Client: My target is a PPC domain-containing protein from the Parcubacteria group: MQAVQIRNGFFLVFNRGDNLMPALIAFCEQNDVHWGQFTAIGALEDVEIGYYDLQTREYFFKFEQGPFEVASMNGNISEMAGEKPVVHAHTVLSRPDQTLECIGGHLRSARVAFTLEMCLWHVSQPLIRQRDEETGLNLIHIEV

My starting design is a 76-residue minibinder: NQFGLEFEVVIFKGELWLKVDDGEGYSYYLVVIEDGQKKFYYWHDDEEYVFVYDEDDRELYAYDKDDDLVDIFELN

Computed backbone of the complex, before any changes:
Amino acid sequence: MQAVQIRNGFFLVFNRGDNLMPALIAFCEQNDVHWGQFTAIGALEDVEIGYYDLQTREYFFKFEQGPFEVASMNGNISEMAGEKPVVHAHTVLSRPDQTLECIGGHLRSARVAFTLEMCLWHVSQPLIRQRDEETGLNLIHIEV
Amino acid sequence: NQFGLEFEVVIFKGELWLKVDDGEGYSYYLVVIEDGQKKFYYWHDDEEYVFVYDEDDRELYAYDKDDDLVDIFELN
């Protein structure tokens, strides 16, 4: 992984073969990024992507070997008491063929296929997740 | 098992899913059919595993990335 500091965060370049989520979490821990926002483009493979079903209150994932072009990736860095930084990311992936077919959803895990280029900004206010009883999700609550 | 998780295979909306209980809730992983085998891909501790489902014996055979058998789970 390569990184440069920018005015309010970092620009990150992930290497081929990196496990995206652990690498991003480790970077955030080492650089004291507790609350953040990011966007990225690049390529991913060995992807677990899915959705949360509000009726069953459970996540559903599927595995896609790829590789894929990353048409969109957006996420945030937040915290929950007594835990490592929480990464919450959604992505849209395009198949590298004539169809350019897209799949998208909640990103659980992926491997960097060639490169992933990320802009990561600090958020200057706490982003704290708490369990929401109505949805069963750990949602960000903004303290006033 | 060596993962410290509870696994089950269920039918939901006409599809087979690997059901995983991590103590905070359930997650479901859709079956992948390859070479006539029913498989589930699962990431654990930054490593990818393939679980091959033996439907008749209700067992999961867990293989690591080098195709080494690392565990066998009996299902209820």
């Amino acid at each position: 992984m390569q990184a440069v500091q920018i005015r309010n965060g970092f620009f990150l370049v992930f290497n081929r073969g990196d496990n995206l989520m652990p690498a991003l979490i480790a970077f955030c821990e080492q650089n004291d990024v507790h609350w953040g926002q990011f966007t990225a483009i690049g390529a991913l493979e060995d992807v677990e992507i899915g959705y949360y079903d509000l009726q069953t209150r459970e996540y559903f994932f599927k595995f896609e070997q790829g590789p894929f072009e990353v048409a969109s990736m957006n996420g945030n860095i937040s915290e929950m008491a007594g835990e490592k930084p929480v990464v919450h990311a959604h992505t849209v992936l395009s198949r590298p063929d004539q169809t350019l077919e897209c799949i998208g959803g909640h990103l659980r895990s992926a491997r960097v296929a060639f490169t992933l280029e990320m802009c990561l900004w600090h958020v200057s206010q706490p982003l704290i997740r708490q369990r929401d009883e109505e949805t069963g999700l750990n949602l960000i609550h903004i303290e006033v | 098992n060596q993962f410290g998780l509870e696994f089950e295979v269920v039918i939901f909306k006409g599809e087979l899913w690997l059901k995983v209980d991590d103590g905070e809730g359930y997650s479901y992983y859709l079956v992948v059919i390859e070479d006539g085998q029913k498989k589930f891909y699962y990431w654990h501790d930054d490593e990818e595993y393939v679980f091959v489902y033996d439907e008749d014996d209700r067992e999961l055979y867990a293989y690591d990335k080098d195709d080494d058998l690392v565990d066998i789970f009996e299902l209820n």

Where do they meet?

Consultant: The binder's third strand pairs with the backbone of target Tyr59 and Phe61. Binder side chains cover target Phe60, Phe61 and Phe63, and reach a polar patch including Glu48, Arg108 and Arg111. All structures and binding changes here are computed, not measured.

Client: Binder Tyr41 rests on target Phe63. What would you anticipate from Y41E?

Consultant: A predicted decline, so Tyr41 stays. This variant cannot be placed reliably on the target, but a carboxylate probably suits the phenyl ring poorly.

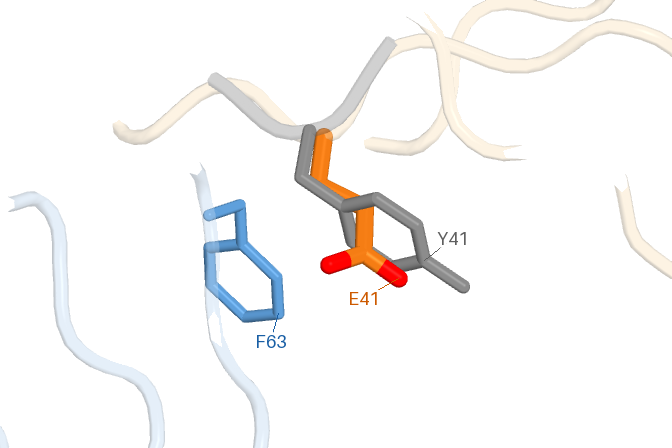
Y41E beside target Phe63, with the old side chain gray, the new one orange and the target blue. The close-ups each come from a single predicted structure, whose polar contacts are dashed; the discussion ignores those that don't recur across predictions.

Client: Binder Glu48 lies near target Asp46, another acid. What is the impact of E48L?

Consultant: Predicted binding strength increases greatly, and this becomes the working design. Leu48 packs against target Asp46 and Phe63, probably trading repulsion for nonpolar contact. Binder Trp43 gains a hydrogen bond to the target Asp46 backbone, while binder Leu30 loses contact with target Lys62.

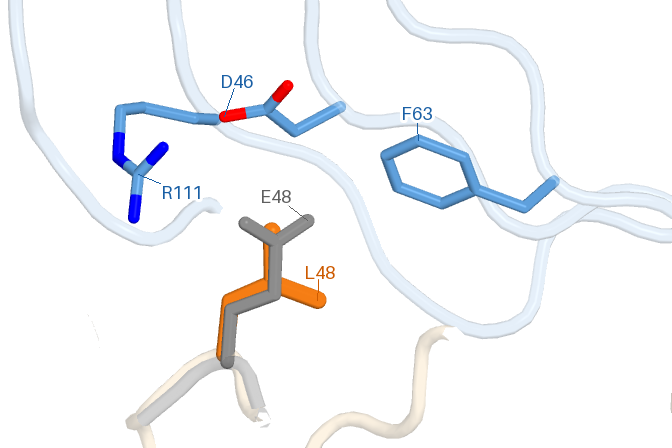
E48L with target Asp46, Phe63 and Arg111.

Client: True or false: Y41H, changing the ring against target Phe63, weakens binding.

Consultant: False; predicted binding barely shifts, and Tyr41 remains. Histidine also meets Phe63, suggesting a smaller ring suffices.

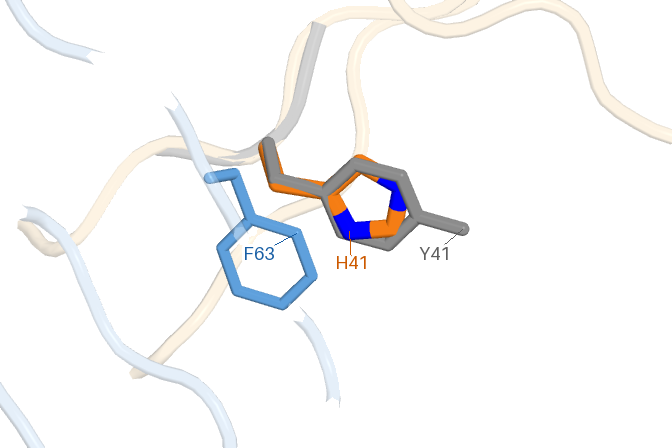
Y41H beside target Phe63.

Client: Binder Asp46, in a loop, touches target Pro22, and its backbone hydrogen-bonds to target Asn19. How would you describe the impact of D46N?

Consultant: Negligible, by prediction, so it is not kept. Asparagine makes both contacts, so the charge seems dispensable.

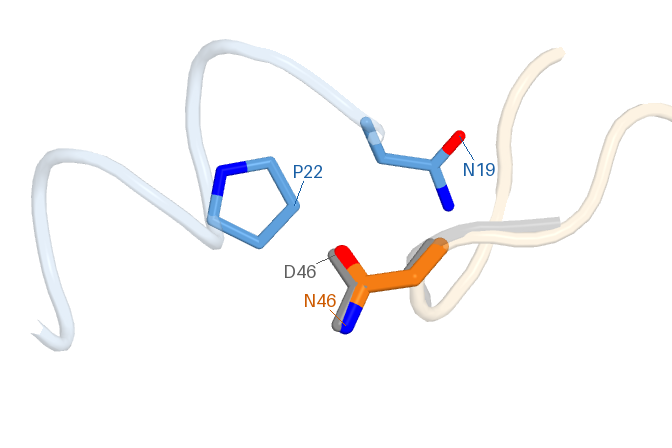
D46N with target Asn19 and Pro22.

Client: Binder Leu30 pairs backbone to backbone with target Phe61. Is binding increased, decreased or unchanged by L30D?

Consultant: Decreased, in the model, so leucine stays. The pairing survives, and the contacts don't explain the loss. Aspartate's charge or its poor fit to strands may be responsible.

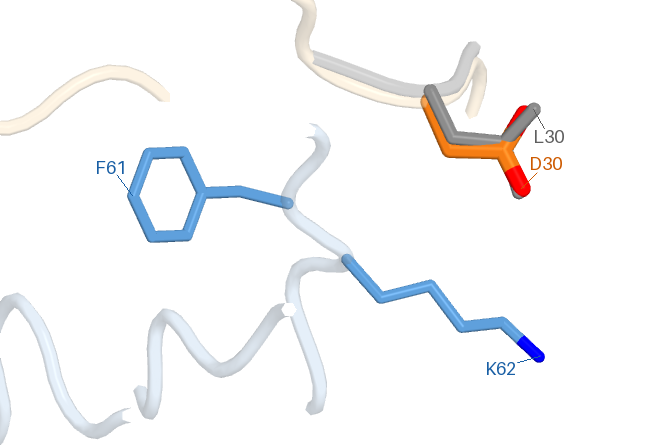
L30D with target Phe61 and Lys62.

Client: Is binding worse or better with L30Q, at that same paired position?

Consultant: Neither; it is predicted to be unchanged, and Leu30 is retained. Glutamine preserves the backbone bond, suggesting a neutral polar side chain is acceptable here.

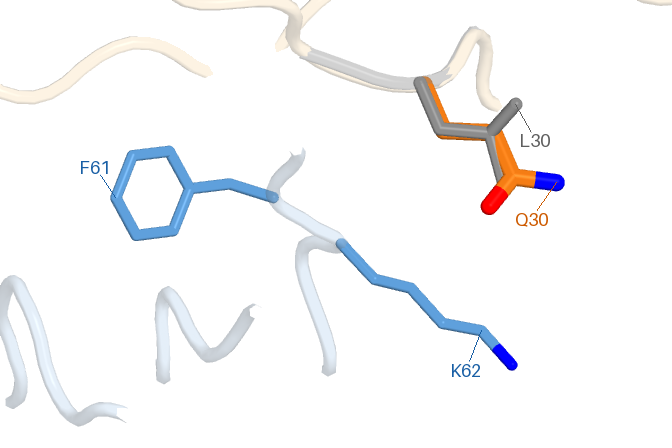
L30Q with target Phe61 and Lys62.

Client: What would you expect from Y41F, which removes the hydroxyl from the ring on target Phe63?

Consultant: Essentially no predicted change, so tyrosine stays. Phenylalanine keeps the packing, and the hydroxyl apparently adds little.

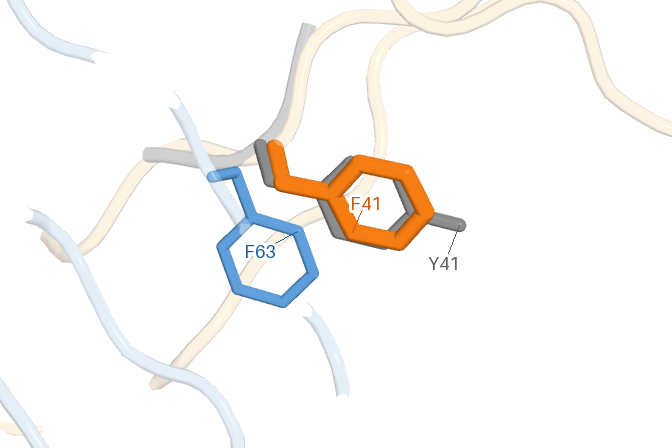
Y41F beside target Phe63.

Client: Back at binder Leu30, paired with target Phe61, what does L30R do?

Consultant: Computed binding strength decreases, and the variant is dropped. Arginine keeps the pairing but lies against target Lys62, where the positive charges probably repel. Alongside the aspartate result, this suggests that neither charge suits the position.

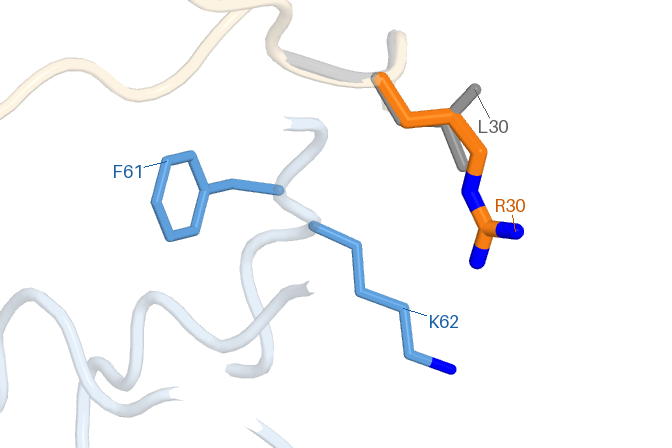
L30R with target Phe61 and Lys62.

Client: True or false: with binder Leu48 present, Y41E at the target Phe63 contact makes a weaker binder.

Consultant: True, it is predicted to be much weaker, and Tyr41 stays. Glutamate still touches Phe63. Since tyrosine, histidine and phenylalanine fare alike, the likely need is a flat ring against that aromatic surface.

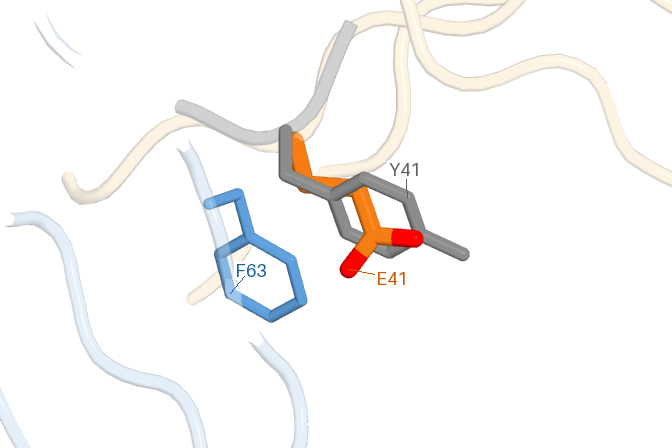
Y41E beside target Phe63.

Client: Binder Lys65 sits in a loop with no consistent target contact. How would you describe the effect of K65E?

Consultant: Positive, by prediction, and it joins the working design. Glu65 forms a salt bridge with target Arg111, so the charge reversal probably supplies an attraction lysine cannot. The backbone of binder Trp43 also gains a hydrogen bond to target Arg108.

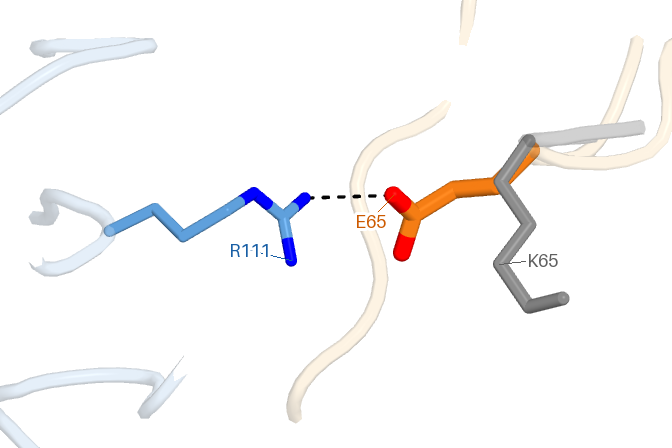
K65E beside target Arg111.

Client: Binder Tyr28 touches target Glu58 and Phe60, hydrogen-bonds to Glu58, and pairs with the backbone of target Tyr59 and Phe61. How would you classify Y28N?

Consultant: Predicted binding is increased, and Asn28 is carried forward. It gives up packing against Glu58, keeps the other contacts and adds a hydrogen bond to the Tyr59 backbone. Binder Phe12 now reaches target Thr56, binder Lys19 forms a salt bridge with target Glu58, and binder Tyr26 pairs with target Tyr59. The smaller side chain may let the strands settle closer.

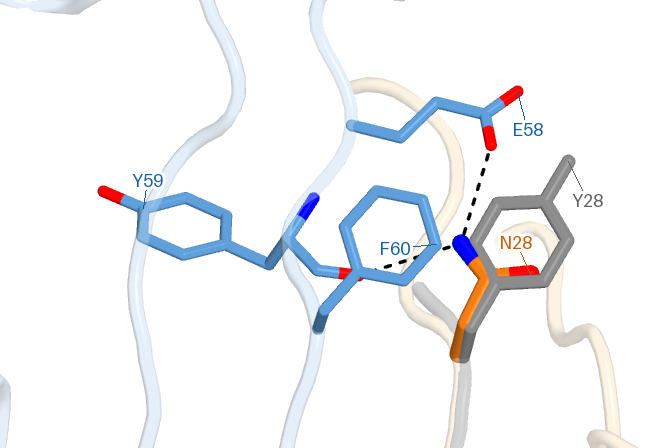
Y28N with target Glu58, Tyr59 and Phe60.

Client: Binder Phe12 lies against target Thr56 and Phe60. Is binding worse or better with F12Y?

Consultant: Neither, in the model, so Phe12 remains. Tyrosine touches the same residues, and its hydroxyl appears to find no partner.

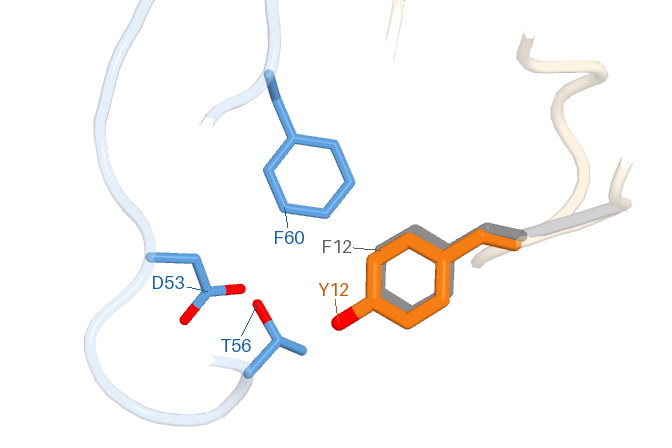
F12Y with target Asp53, Thr56 and Phe60.

Client: What would you anticipate from D46L, where the binder loop meets target Asn19 and Pro22?

Consultant: Essentially no change in computed binding, and it is set aside. Leucine keeps the Pro22 contact and the bond to Asn19, which comes from the binder's backbone and presumably needs no particular side chain.

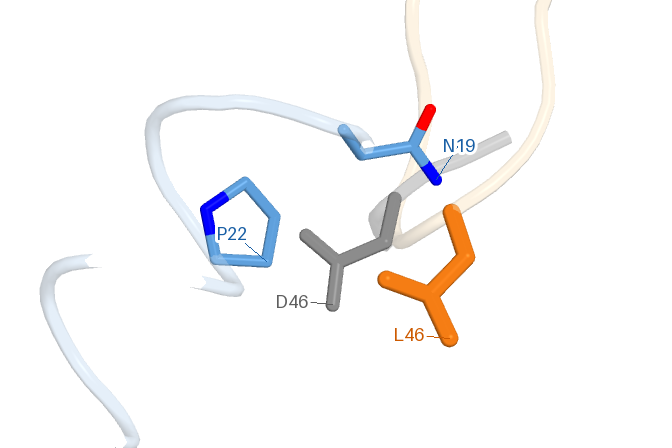
D46L with target Asn19 and Pro22.

Client: And the impact of D46A, shortening the side chain at those same contacts?

Consultant: Predicted binding strength is unaffected, so aspartate stays. Alanine keeps both contacts and also packs against Asn19, while binder Asp22 gains a salt bridge with target Arg108. Why these additions bring no benefit is unclear.

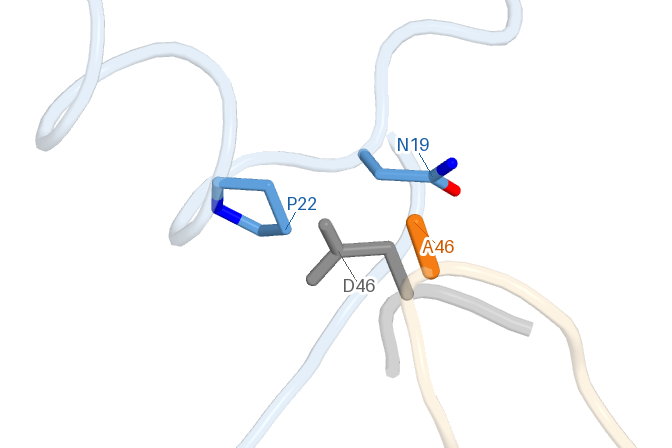
D46A with target Asn19 and Pro22.

Client: Binder Trp43 nestles among target Asn19, Glu48, Ser109 and Arg111, with hydrogen bonds to the target Asp46 backbone and, through its own backbone, to target Glu48. True or false: W43K weakens binding.

Consultant: False; modelled binding barely shifts, though Trp43 is kept. Lysine retains the bond to target Asp46, packs against target Asp46 and Glu48, and hydrogen-bonds to target Ser109. That may offset the lost ring and the contacts lost by binder Tyr29, Asp46 and Leu48.

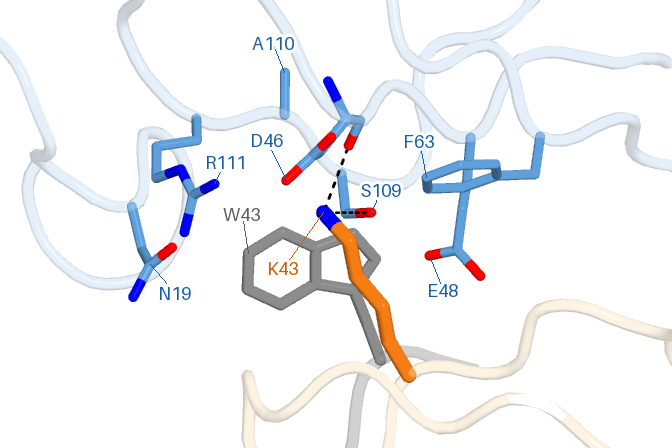
W43K with target Asn19, Asp46, Glu48, Ser109, Arg111 and their neighbors.

Client: Binder Tyr29 touches target Glu48, Phe61 and Arg108, and hydrogen-bonds to that arginine. Is binding increased, decreased or unchanged by Y29F?

Consultant: Increased, by prediction, and the replacement enters the working design. Phe29 loses the hydrogen bond but keeps the packing, and binder Leu30 regains contact with target Lys62. Perhaps the hydroxyl costs more to take out of water than its bond repays.

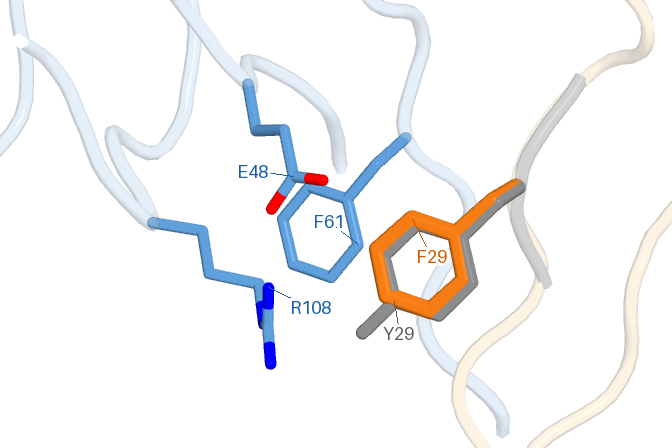
Y29F with target Glu48, Phe61 and Arg108.

Client: Binder Tyr26 leans on target Glu58 and pairs with target Tyr59. Is Y26I worse or better?

Consultant: Neither, as computed, so Tyr26 stays. Isoleucine suits strands and keeps both contacts, suggesting the ring is optional.

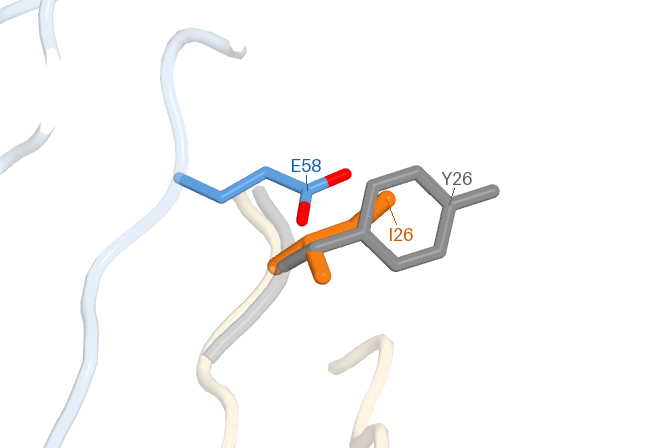
Y26I beside target Glu58.

Client: Binder Tyr42 only grazes target Glu48 and Arg108. What would you expect from Y42V?

Consultant: Essentially no predicted change, and it is not adopted. Valine's contact is just as slight, so this side chain probably contributes little.

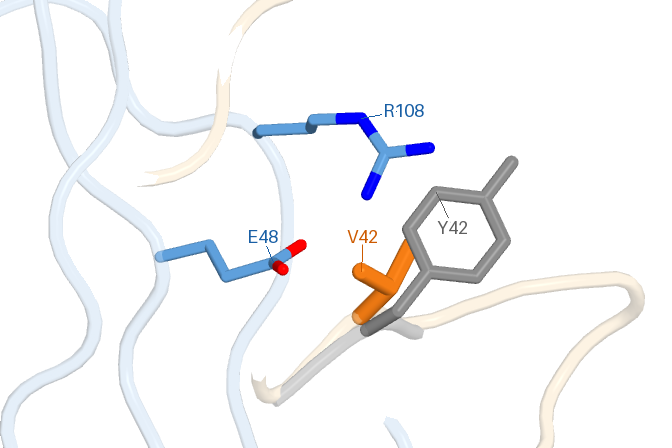
Y42V with target Glu48 and Arg108.

Client: Which design ranks best overall?

Consultant: The one carrying E48L, K65E, Y28N and Y29F. Its interface is modelled with confidence, and it is predicted to bind far better than the start: NQFGLEFEVVIFKGELWLKVDDGEGYSNFLVVIEDGQKKFYYWHDDELYVFVYDEDDRELYAYDEDDDLVDIFELN

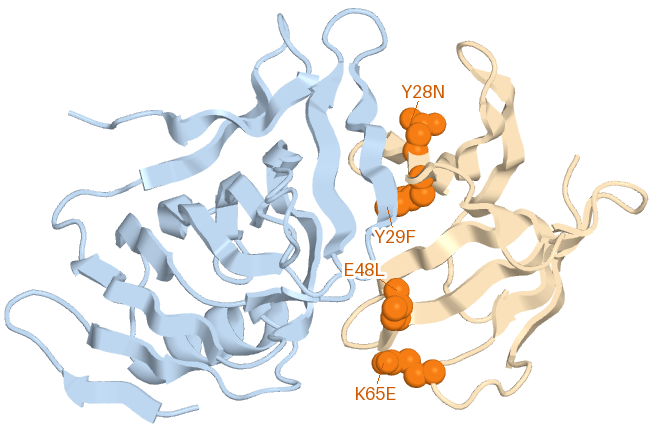
The final complex, with the target pale blue, the binder pale orange and the side chains that differ from the start as orange spheres.

Client: What does this target want from a binder?

Consultant: The predictions favor a strand paired with target Tyr59 and Phe61, carrying a small hydrogen-bonding asparagine at binder position 28, phenylalanine over tyrosine at 29, and a neutral residue at 30. Against target Phe63 they favor a ring at binder position 41 and leucine at 48, the largest gain. An acid at binder position 65 complements target Arg111.

Binder rings at 12 and 17 cover target Phe60, though no variant tests removing them. Binder positions 26, 42 and 46 tolerate the replacements tried, and 43 accepts tryptophan or lysine. The predictions argue against glutamate at binder positions 41 and 48, and against either charge at 30.